Biochemist: The target is a DUF2829 domain-containing protein from Negativicutes. What is its site like?

Structural biologist: It combines the N-terminus with helices and loops bearing acidic and hydrophobic side chains. All structures and outcomes here come from computation, not experiment.

Biochemist: The target sequence is MELKEGLLGFDTAIQLLKDDCKVTREKWVEQGKFIVYQKGYPKGIPCNKNTAEAWGLNEGDLFICNPYLQVRNEDGSHSMYSPSSDDVLAEDWCLYLTDDELAFNGLI

The starting antibody Fv, numbered sequentially along each chain, is VH: QVQLQESGGGLVNLGGSMTLSCVASGFDFDDYYMSWVRQTPEKTLELVAAISKSGYLTYYPDTLKGRVTISRDNAKKTLYLQMSSLNFEDTALYYCARESHDLDAEDYWGQGTTVTVSS VL: DIELTQSPPSLPVSLGDQVSISCRSSQSVLRSDGNDNLHWYLQKPGQSPKLVIYKVSNRYSGVPDRFSGSGSGTDFTLKISRVAAEDLGLYFCSQQFFLPRTFGSGTKLEIK

Here is the predicted structure of the unmutated complex.
């Protein structure tokens, strides 16, 4: 993919997320922190035991999941991402490249 | 019932320009990366261009940069390829292909449209 | 660009033979998740390429179990255990990991 030079605004970061890209901020790169787009399950997905218990469903019942953003935290955990105003106004958004993608683009 | 139908090929003069189109049906076009791949008379396959779902990301091989443009119109479910400064090496059968995210592979190719560059 | 070298370039066979087609990449296509992103296509005469094997060893939908793939890193093999008439044509390997996506030099499977 042809990479945009420079750093990006949040509006472009959202479009890249919808293109199945991982996005990060320049200041997050050393932390290994990045955002992904979870497109959801508009036709439903079988719920697991935890979901069934929480929602009063039977395990395996279909439930509809809307799209949302996930963040990979510094400790490797994943959580729902809610942008701060600082994030929304930031202009240091960029693609988060895997080690394989970094090697391909000559960055490592 | 996936269908990709390329069109717009034909005979073109050396140094000329042309635009290829690919109309998609039978799948959610907006949910796929798309590409153009050409097959030379020697049967060699080469990526010509690729484009993301939204069209924000595009890719061109270095040898084609500057004279090839890929674009898409998701409302019309149509993929485009604009080529200029055509030379004899551009003579090929041009395929439209969709890219499966889950497979990381082109899992459906159209029938192709032939471009022939002549003097 | 990643070069994919196939051998042999032409493979004359009899129906019912077991055959192997080799693909060698100029560098590893192993993803960080441990999967090699190496695929196989068949182009039957007069047709467009069709996906046969994806990610080294996974058969695409509708592909008979006489097709199998193996390999890792830089060396990959497509095997056909009992060649049928519908298996004849031009085989390409392809890598979809490094940009640009590249295709192998091709192996023509044809009747002796």
């Amino acid at each position: 993919m042809e990479l945009k030079e420079g750093l990006l605004g949040f509006d472009t970061a959202i479009q890249l997320l919808k293109d199945d890209c991982k996005v990060t901020r320049e200041k997050w790169v050393e932390q290994g922190k990045f955002i992904v787009y979870q497109k959801g399950y508009p036709k439903g997905i079988p719920c697991n035991k935890n979901t069934a218990e929480a929602w009063g469903l039977n395990e395996g019942d279909l439930f509809i999941c809307n799209p949302y953003l996930q963040v990979r935290n510094e400790d490797g955990s994943h959580s729902m991402y809610s942008p701060s105003s600082d994030d929304v106004l930031a202009e240091d958004w960029c693609l988060y490249l895997t080690d394989d993608e970094l090697a391909f683009n000559g960055l490592i | 019932q996936v269908q990709l139908q390329e069109s717009g090929g034909g005979l073109v003069n050396l140094g000329g320009s042309m635009t290829l189109s690919c109309v998609a049906s039978g799948f959610d076009f907006d949910d796929y990366y798309m590409s153009w791949v050409r097959q030379t008379p020697e049967k060699t396959l080469e990526l010509v261009a690729a484009i993301s779902k939204s069209g924000y990301l595009t890719y061109y091989p270095d040898t084609l940069k500057g004279r090839v443009t890929i674009s898409r119109d998701n409302a019309k479910k149509t993929l485009y390829l604009q080529m200029s400064s055509l030379n004899f090496e551009d003579t090929a059968l041009y395929y439209c292909a969709r890219e499966s995210h889950d497979l990381d592979a082109e899992d459906y190719w159209g029938q192709g449209t032939t471009v022939t560059v002549s003097s | 660009d990643i070069e994919l070298t196939q051998s042999p370039p032409s493979l004359p066979v009899s129906l019912g033979d077991q055959v192997s087609i080799s693909c060698r990449s100029s560098q590893s296509v192993l993803r960080s998740d441990g999967n090699d992103n190496l695929h196989w296509y068949l182009q039957k005469p007069g047709q467009s390429p069709k996906l046969v094997i994806y990610k080294v060893s996974n058969r695409y939908s509708g592909v008979p179990d006489r097709f199998s793939g193996s390999g890792s890193g830089t060396d990959f093999t497509l095997k056909i255990s009992r060649v049928a008439a519908e298996d004849l044509g031009l085989y390409f390997c392809s890598q979809q990991f490094f940009l640009p996506r590249t295709f192998g030099s091709g192996t023509k499977l044809e009747i002796k």

It is our first template. What does heavy Y59W + light L30Y + light F97W do?

Structural biologist: In the CDRs, heavy Tyr59 touches target Met1, light Phe97 touches target Asp100, and light Leu30 has no stable partner. The mutant ranks about level. Heavy Trp59 keeps Met1 and light Trp97 moves to target Glu101, so the larger rings seem to add little.

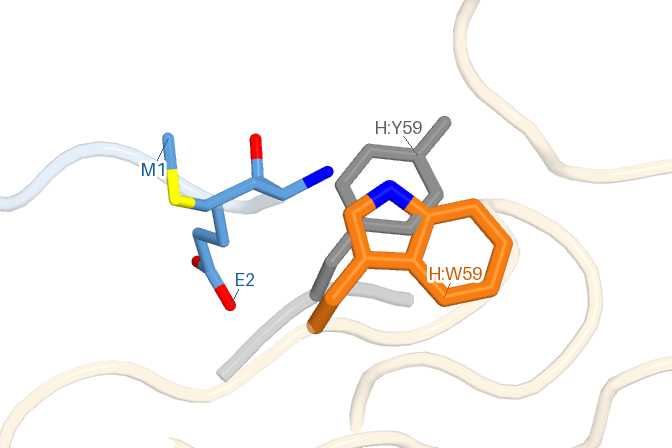
Heavy Y59W beside target Met1 and Glu2, with the old side chain gray, the new orange and the target blue. Dashes in these pictures mark polar contacts in a single prediction; the text goes by what most predictions agree on, which may be fewer bonds.

Biochemist: And light S32D?

Structural biologist: Light Ser32's backbone hydrogen-bonds to target Asp100. The predicted effect is neutral. The bond disappears, suggesting it is dispensable.

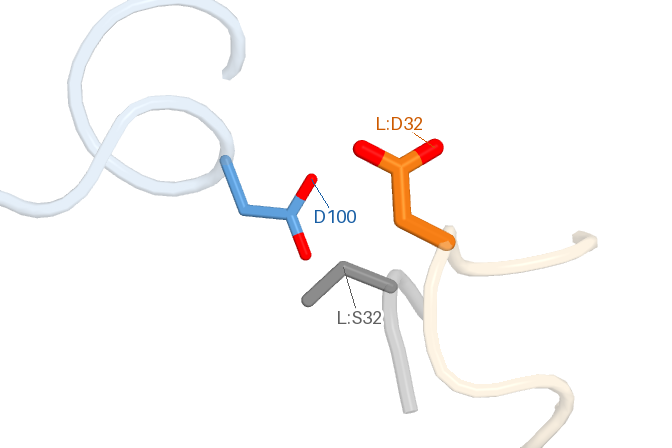
Light S32D near target Asp100, with the old binder overlaid on the new pose.

Biochemist: Light L99F?

Structural biologist: Light Leu99, in CDR-L3, lies against target Met1 and Phe104. This mutant is predicted to bind better and becomes the template. Light Phe99 leaves Met1 but packs against Phe104 and forms a backbone-to-backbone hydrogen bond with it, while its neighbors reach target Ala103. The ring probably seats the loop better against that helix.

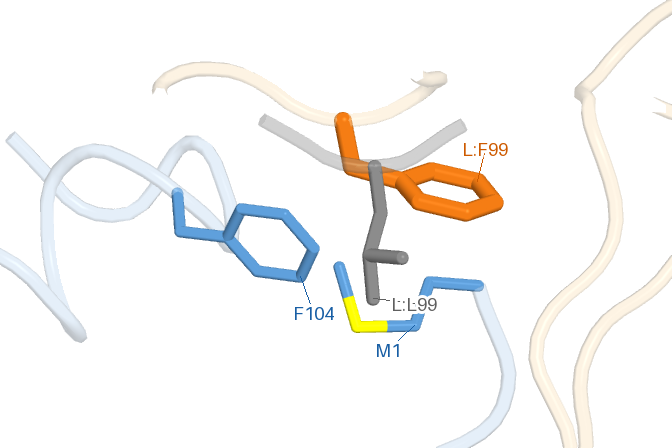
Light L99F with target Met1 and Phe104.

Biochemist: What about heavy Y56L + heavy D102E + light F97L?

Structural biologist: Heavy Tyr56, in CDR-H2, touches target Lys4, Thr12 and Leu16; light Phe97 touches target Asp100 and Ala103; heavy Asp102 lacks a steady contact. The mutant ranks higher, and all three edits are kept. Heavy Leu56 meets target Gln15 and Leu16, heavy Leu57 gains target Leu3, and light Leu97 grazes target Phe104. Closer aliphatic packing may help, though no edit is isolated.

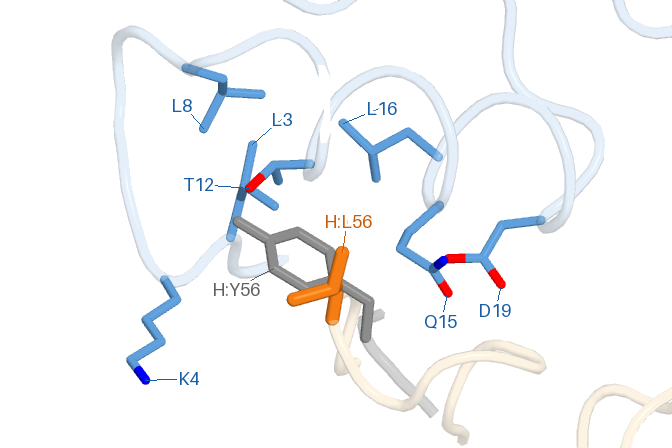
Heavy Y56L among target Lys4, Thr12, Gln15 and Leu16.

Biochemist: Heavy Y33W + heavy D104K + light F99M?

Structural biologist: Heavy Tyr33, in CDR-H1, hydrogen-bonds to target Asp19's backbone, light Phe99 holds target Phe104, and heavy Asp104 has no stable partner. The predicted effect is strongly negative. Heavy Trp33 keeps the hydrogen bond, but light Met99 loses the backbone bond to Phe104. These contacts don't clearly explain so large a drop.

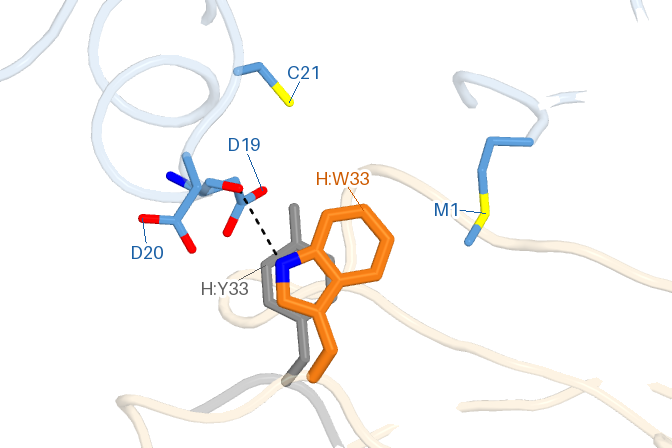
Heavy Y33W beside target Met1 and Asp19.

Biochemist: How does heavy K53Q + heavy S54T + heavy T58S fare?

Structural biologist: Heavy Lys53 forms a salt bridge with target Asp20, heavy Ser54 hydrogen-bonds to target Asp19, and heavy Thr58 pairs backbones with target Glu2. It ranks lower. Heavy Thr54 and Ser58 preserve those bonds, but heavy Gln53 offers Asp20 only a hydrogen bond and loses another to target Lys18's backbone. The missing charge is a plausible cause.

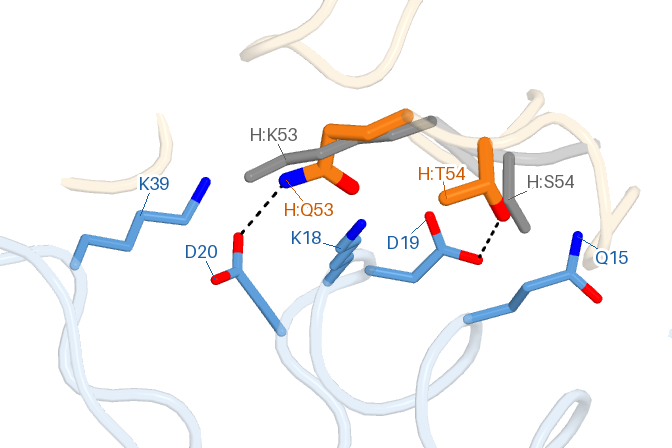
Heavy K53Q + heavy S54T around target Lys18, Asp19 and Asp20.

Biochemist: Light R31Y + light F99M + light P100K?

Structural biologist: Light Arg31 brushes target Asp100, light Phe99 holds target Phe104, and light Pro100 makes no lasting contact. The rank is essentially unchanged. The pose shifts: light Met99 and Lys100 bond through their backbones to target Asn105, while heavy-chain contacts with target Met1 are lost. Gains and losses may cancel.

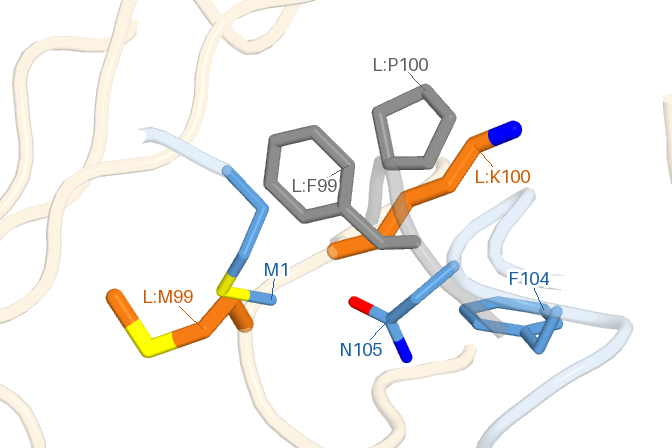
Light F99M + light P100K near target Phe104 and Asn105, with the old binder overlaid on the new pose.

Biochemist: Heavy S52T + heavy S54N + heavy Y59F?

Structural biologist: Both serines hydrogen-bond to target Asp19, and heavy Tyr59 touches target Met1 and Phe104. The mutant is predicted to bind far worse. No reliable pose emerges, so disruption around Asp19 is only a guess.

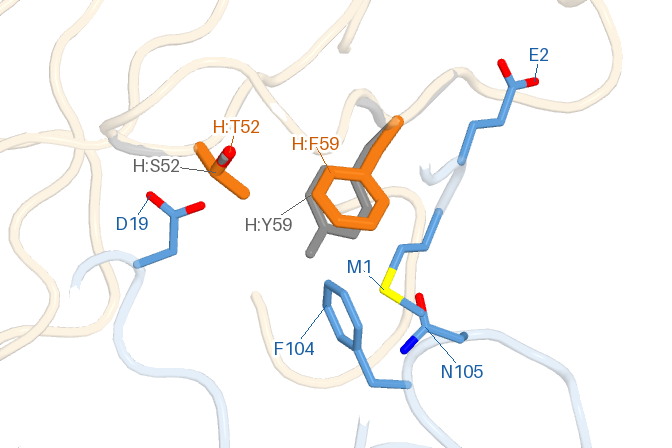
Heavy Y59F + heavy S52T, overlaid on the earlier pose, near target Met1, Asp19 and Phe104.

Biochemist: And heavy L57Y alone?

Structural biologist: Heavy Leu57 nestles among target Met1, Leu3 and Leu16. The mutant ranks far lower. Its placement is uncertain, but a rigid, hydroxyl-bearing ring probably fits this hydrophobic patch poorly.

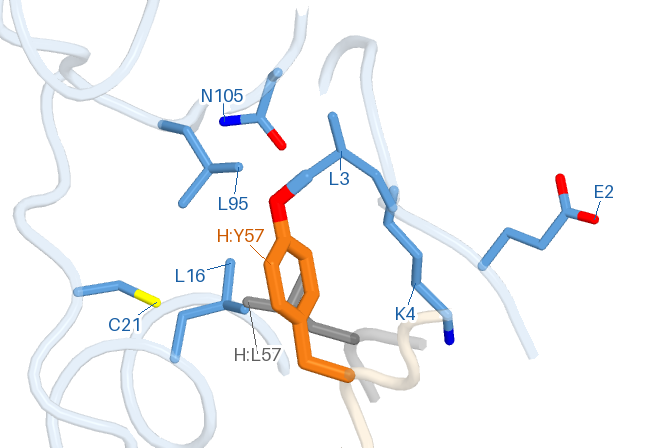
Heavy L57Y with target Leu3, Leu16 and Cys21.

Biochemist: What happens with heavy Y33W + heavy S52I + light P100K?

Structural biologist: Heavy Tyr33 and Ser52 both hydrogen-bond to target Asp19, while light Pro100 has no steady partner. The predicted effect is positive, making this the template. In a shifted pose, heavy Trp33 keeps its bond, and both it and heavy Ile52 reach target Cys21. Light Lys100 engages target Phe104 and Asn105. Covering the nonpolar cysteine may outweigh the serine's lost bond. Y33W and P100K brought no gain in earlier combinations, so context likely matters.

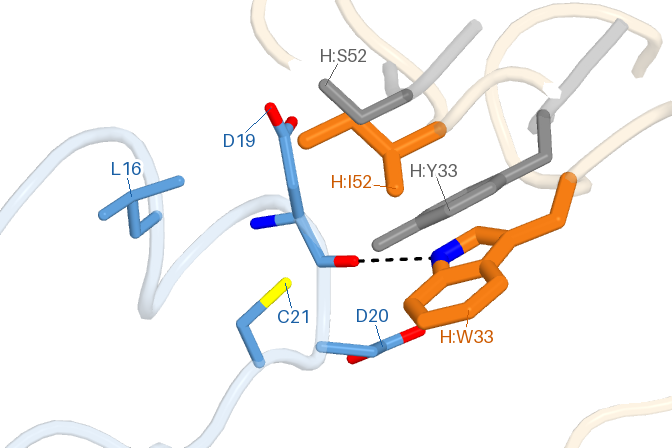
Heavy Y33W + heavy S52I beside target Asp19 and Cys21.

Biochemist: Heavy I52V + light F99S + light T102S?

Structural biologist: Heavy Ile52 touches target Asp19 and Cys21, light Phe99 now contacts target Leu3 and Asn105, and light Thr102 touches target Phe104. The mutant is predicted to bind worse. The smaller replacements lose Cys21 and Leu3 and only skim Phe104, suggesting that nonpolar bulk matters.

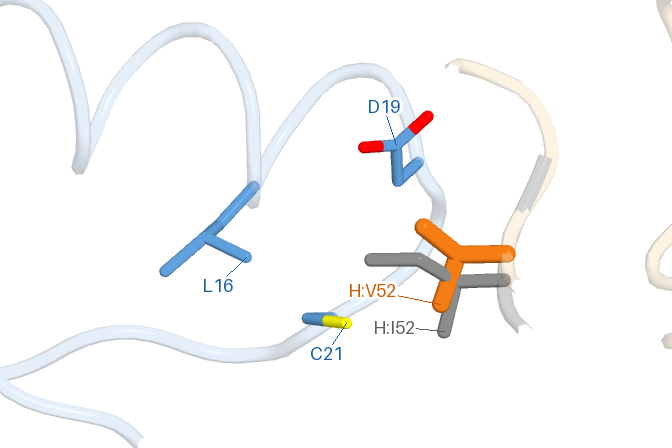
Heavy I52V with target Leu16, Asp19 and Cys21.

Biochemist: Heavy S54N + heavy L56S + light R31G?

Structural biologist: Heavy Ser54 bonds to target Asp19, heavy Leu56 covers target Gln15 and Leu16, and light Arg31 now forms a salt bridge with target Glu101. The predicted effect is negative, and large. Heavy Asn54 still bonds to Asp19, but the helix packing and salt bridge vanish, and either loss could contribute.

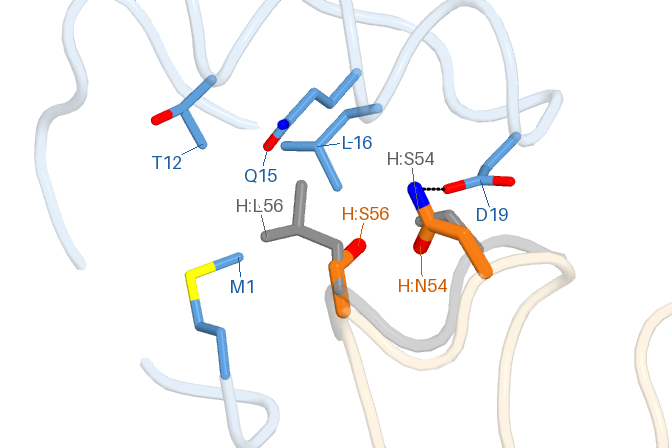
Heavy L56S + heavy S54N near target Gln15, Leu16 and Asp19.

Biochemist: What of heavy Y59F + light R31Y + light Q96T?

Structural biologist: Heavy Tyr59 rests on target Leu3, light Arg31 pairs with target Glu101, and light Gln96 lacks a stable contact. It ranks lower. Heavy Phe59 keeps Leu3, while light Tyr31 hydrogen-bonds to target Lys22 and Glu101. Losing the charge pair may matter, since R31Y was tolerated in a template without it.

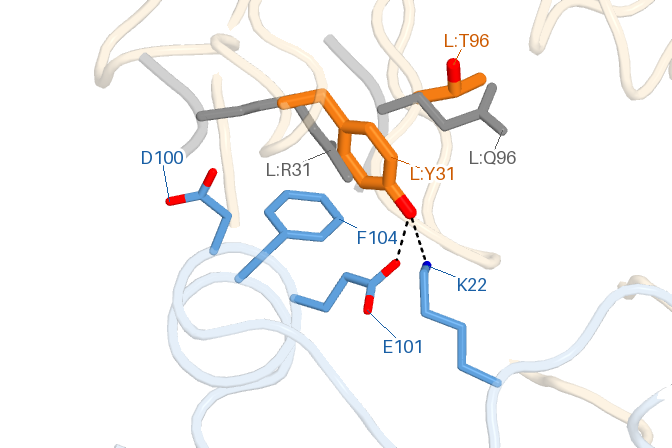
Light R31Y + light Q96T near target Lys22 and Glu101.

Biochemist: Heavy I52G + heavy S54H + heavy Y59E?

Structural biologist: The original residues contact target Asp19, Cys21 and Leu3. This mutant is predicted to bind much worse. Heavy Gly52 and His54 scarcely reach Asp19, and heavy Glu59 loses Leu3. Removing packing and hydrogen bonds together likely undermines CDR-H2's grip.

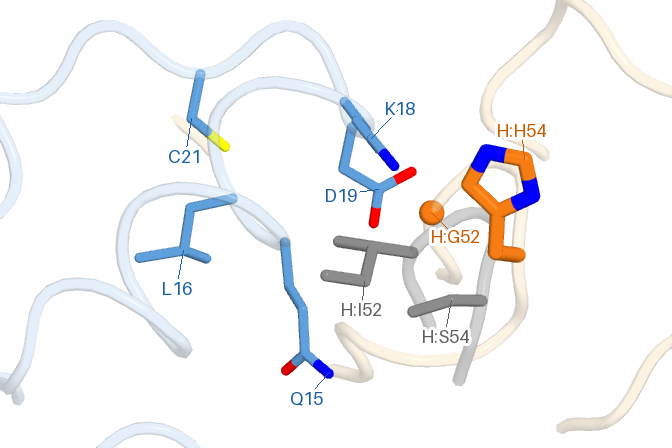
Heavy S54H + heavy I52G around target Lys18, Asp19 and Cys21.

Biochemist: Heavy L57M + light Q95H + light L97G?

Structural biologist: Heavy Leu57 touches target Met1 and Leu3, light Gln95 touches target Phe104, and light Leu97 spans target Asp100, Glu101 and Phe104. The predicted effect is negligible. Heavy Met57 contacts target Met1, Glu2 and Leu95, perhaps flexing where tyrosine cannot. Light His95 keeps Phe104, and light Gly97 retains only a backbone bond to target Asn105.

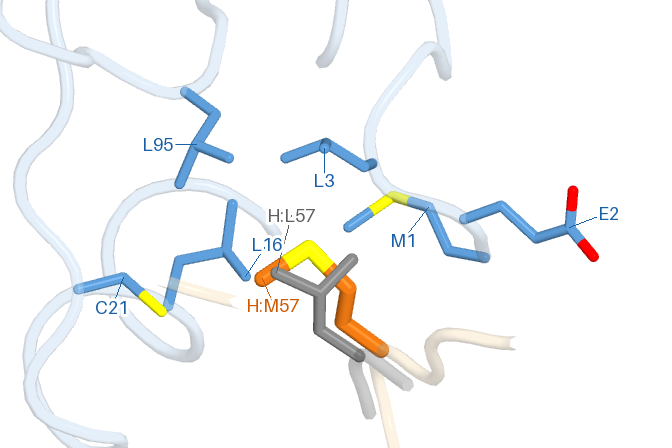
Heavy L57M among target Met1, Glu2, Leu3 and Leu95.

Biochemist: Heavy D31N + heavy L56I + light F98I?

Structural biologist: Heavy Asp31 has no steady partner, heavy Leu56 covers target Gln15 and Leu16, and light Phe98 touches target Leu3, Cys21, Leu97 and Asn105. The mutant ranks lower. Heavy Ile56 preserves its contacts, but of those four partners light Ile98 keeps only Leu97, and the salt bridge to target Glu101 breaks. The ring's reach is probably missed.

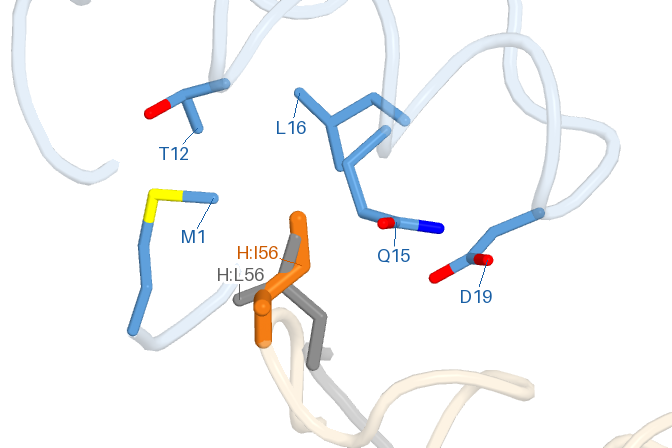
Heavy L56I beside target Met1, Gln15 and Leu16.

Biochemist: Which design is best overall?

Structural biologist: The one carrying heavy Y33W + S52I + Y56L + D102E and light F97L + L99F + P100K. It ranks far higher than the start, with a confidently modelled interface.

Its sequence is VH: QVQLQESGGGLVNLGGSMTLSCVASGFDFDDYWMSWVRQTPEKTLELVAAIIKSGLLTYYPDTLKGRVTISRDNAKKTLYLQMSSLNFEDTALYYCARESHELDAEDYWGQGTTVTVSS VL: DIELTQSPPSLPVSLGDQVSISCRSSQSVLRSDGNDNLHWYLQKPGQSPKLVIYKVSNRYSGVPDRFSGSGSGTDFTLKISRVAAEDLGLYFCSQQLFFKRTFGSGTKLEIK

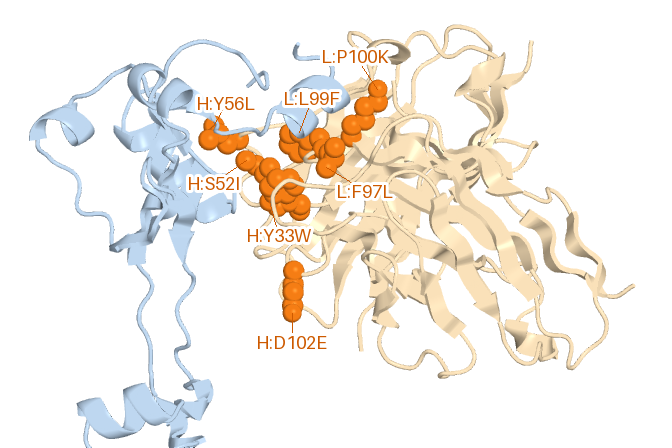
The final complex, with the target pale blue, the binder pale orange and changed side chains as orange spheres.

Biochemist: So what does this target want?

Structural biologist: The predictions favor hydrogen bonds to target Asp19 from heavy Ser54 and Trp33, and positive charges at heavy 53 and light 31 facing target Asp20 and Glu101. Aliphatic side chains at heavy 52, 56 and 57 suit target Cys21, Leu16, Met1 and Leu3. Phenylalanines at light 98 and 99 add hydrophobic cover, while CDR-L3 packs around target Phe104 and offers its backbone to target Asn105. They argue against tyrosine at heavy 57 and, less firmly because those edits come in groups, against replacing heavy Ser54 or the salt-bridging residues, or shrinking heavy 52 and 56 or light 98 and 99.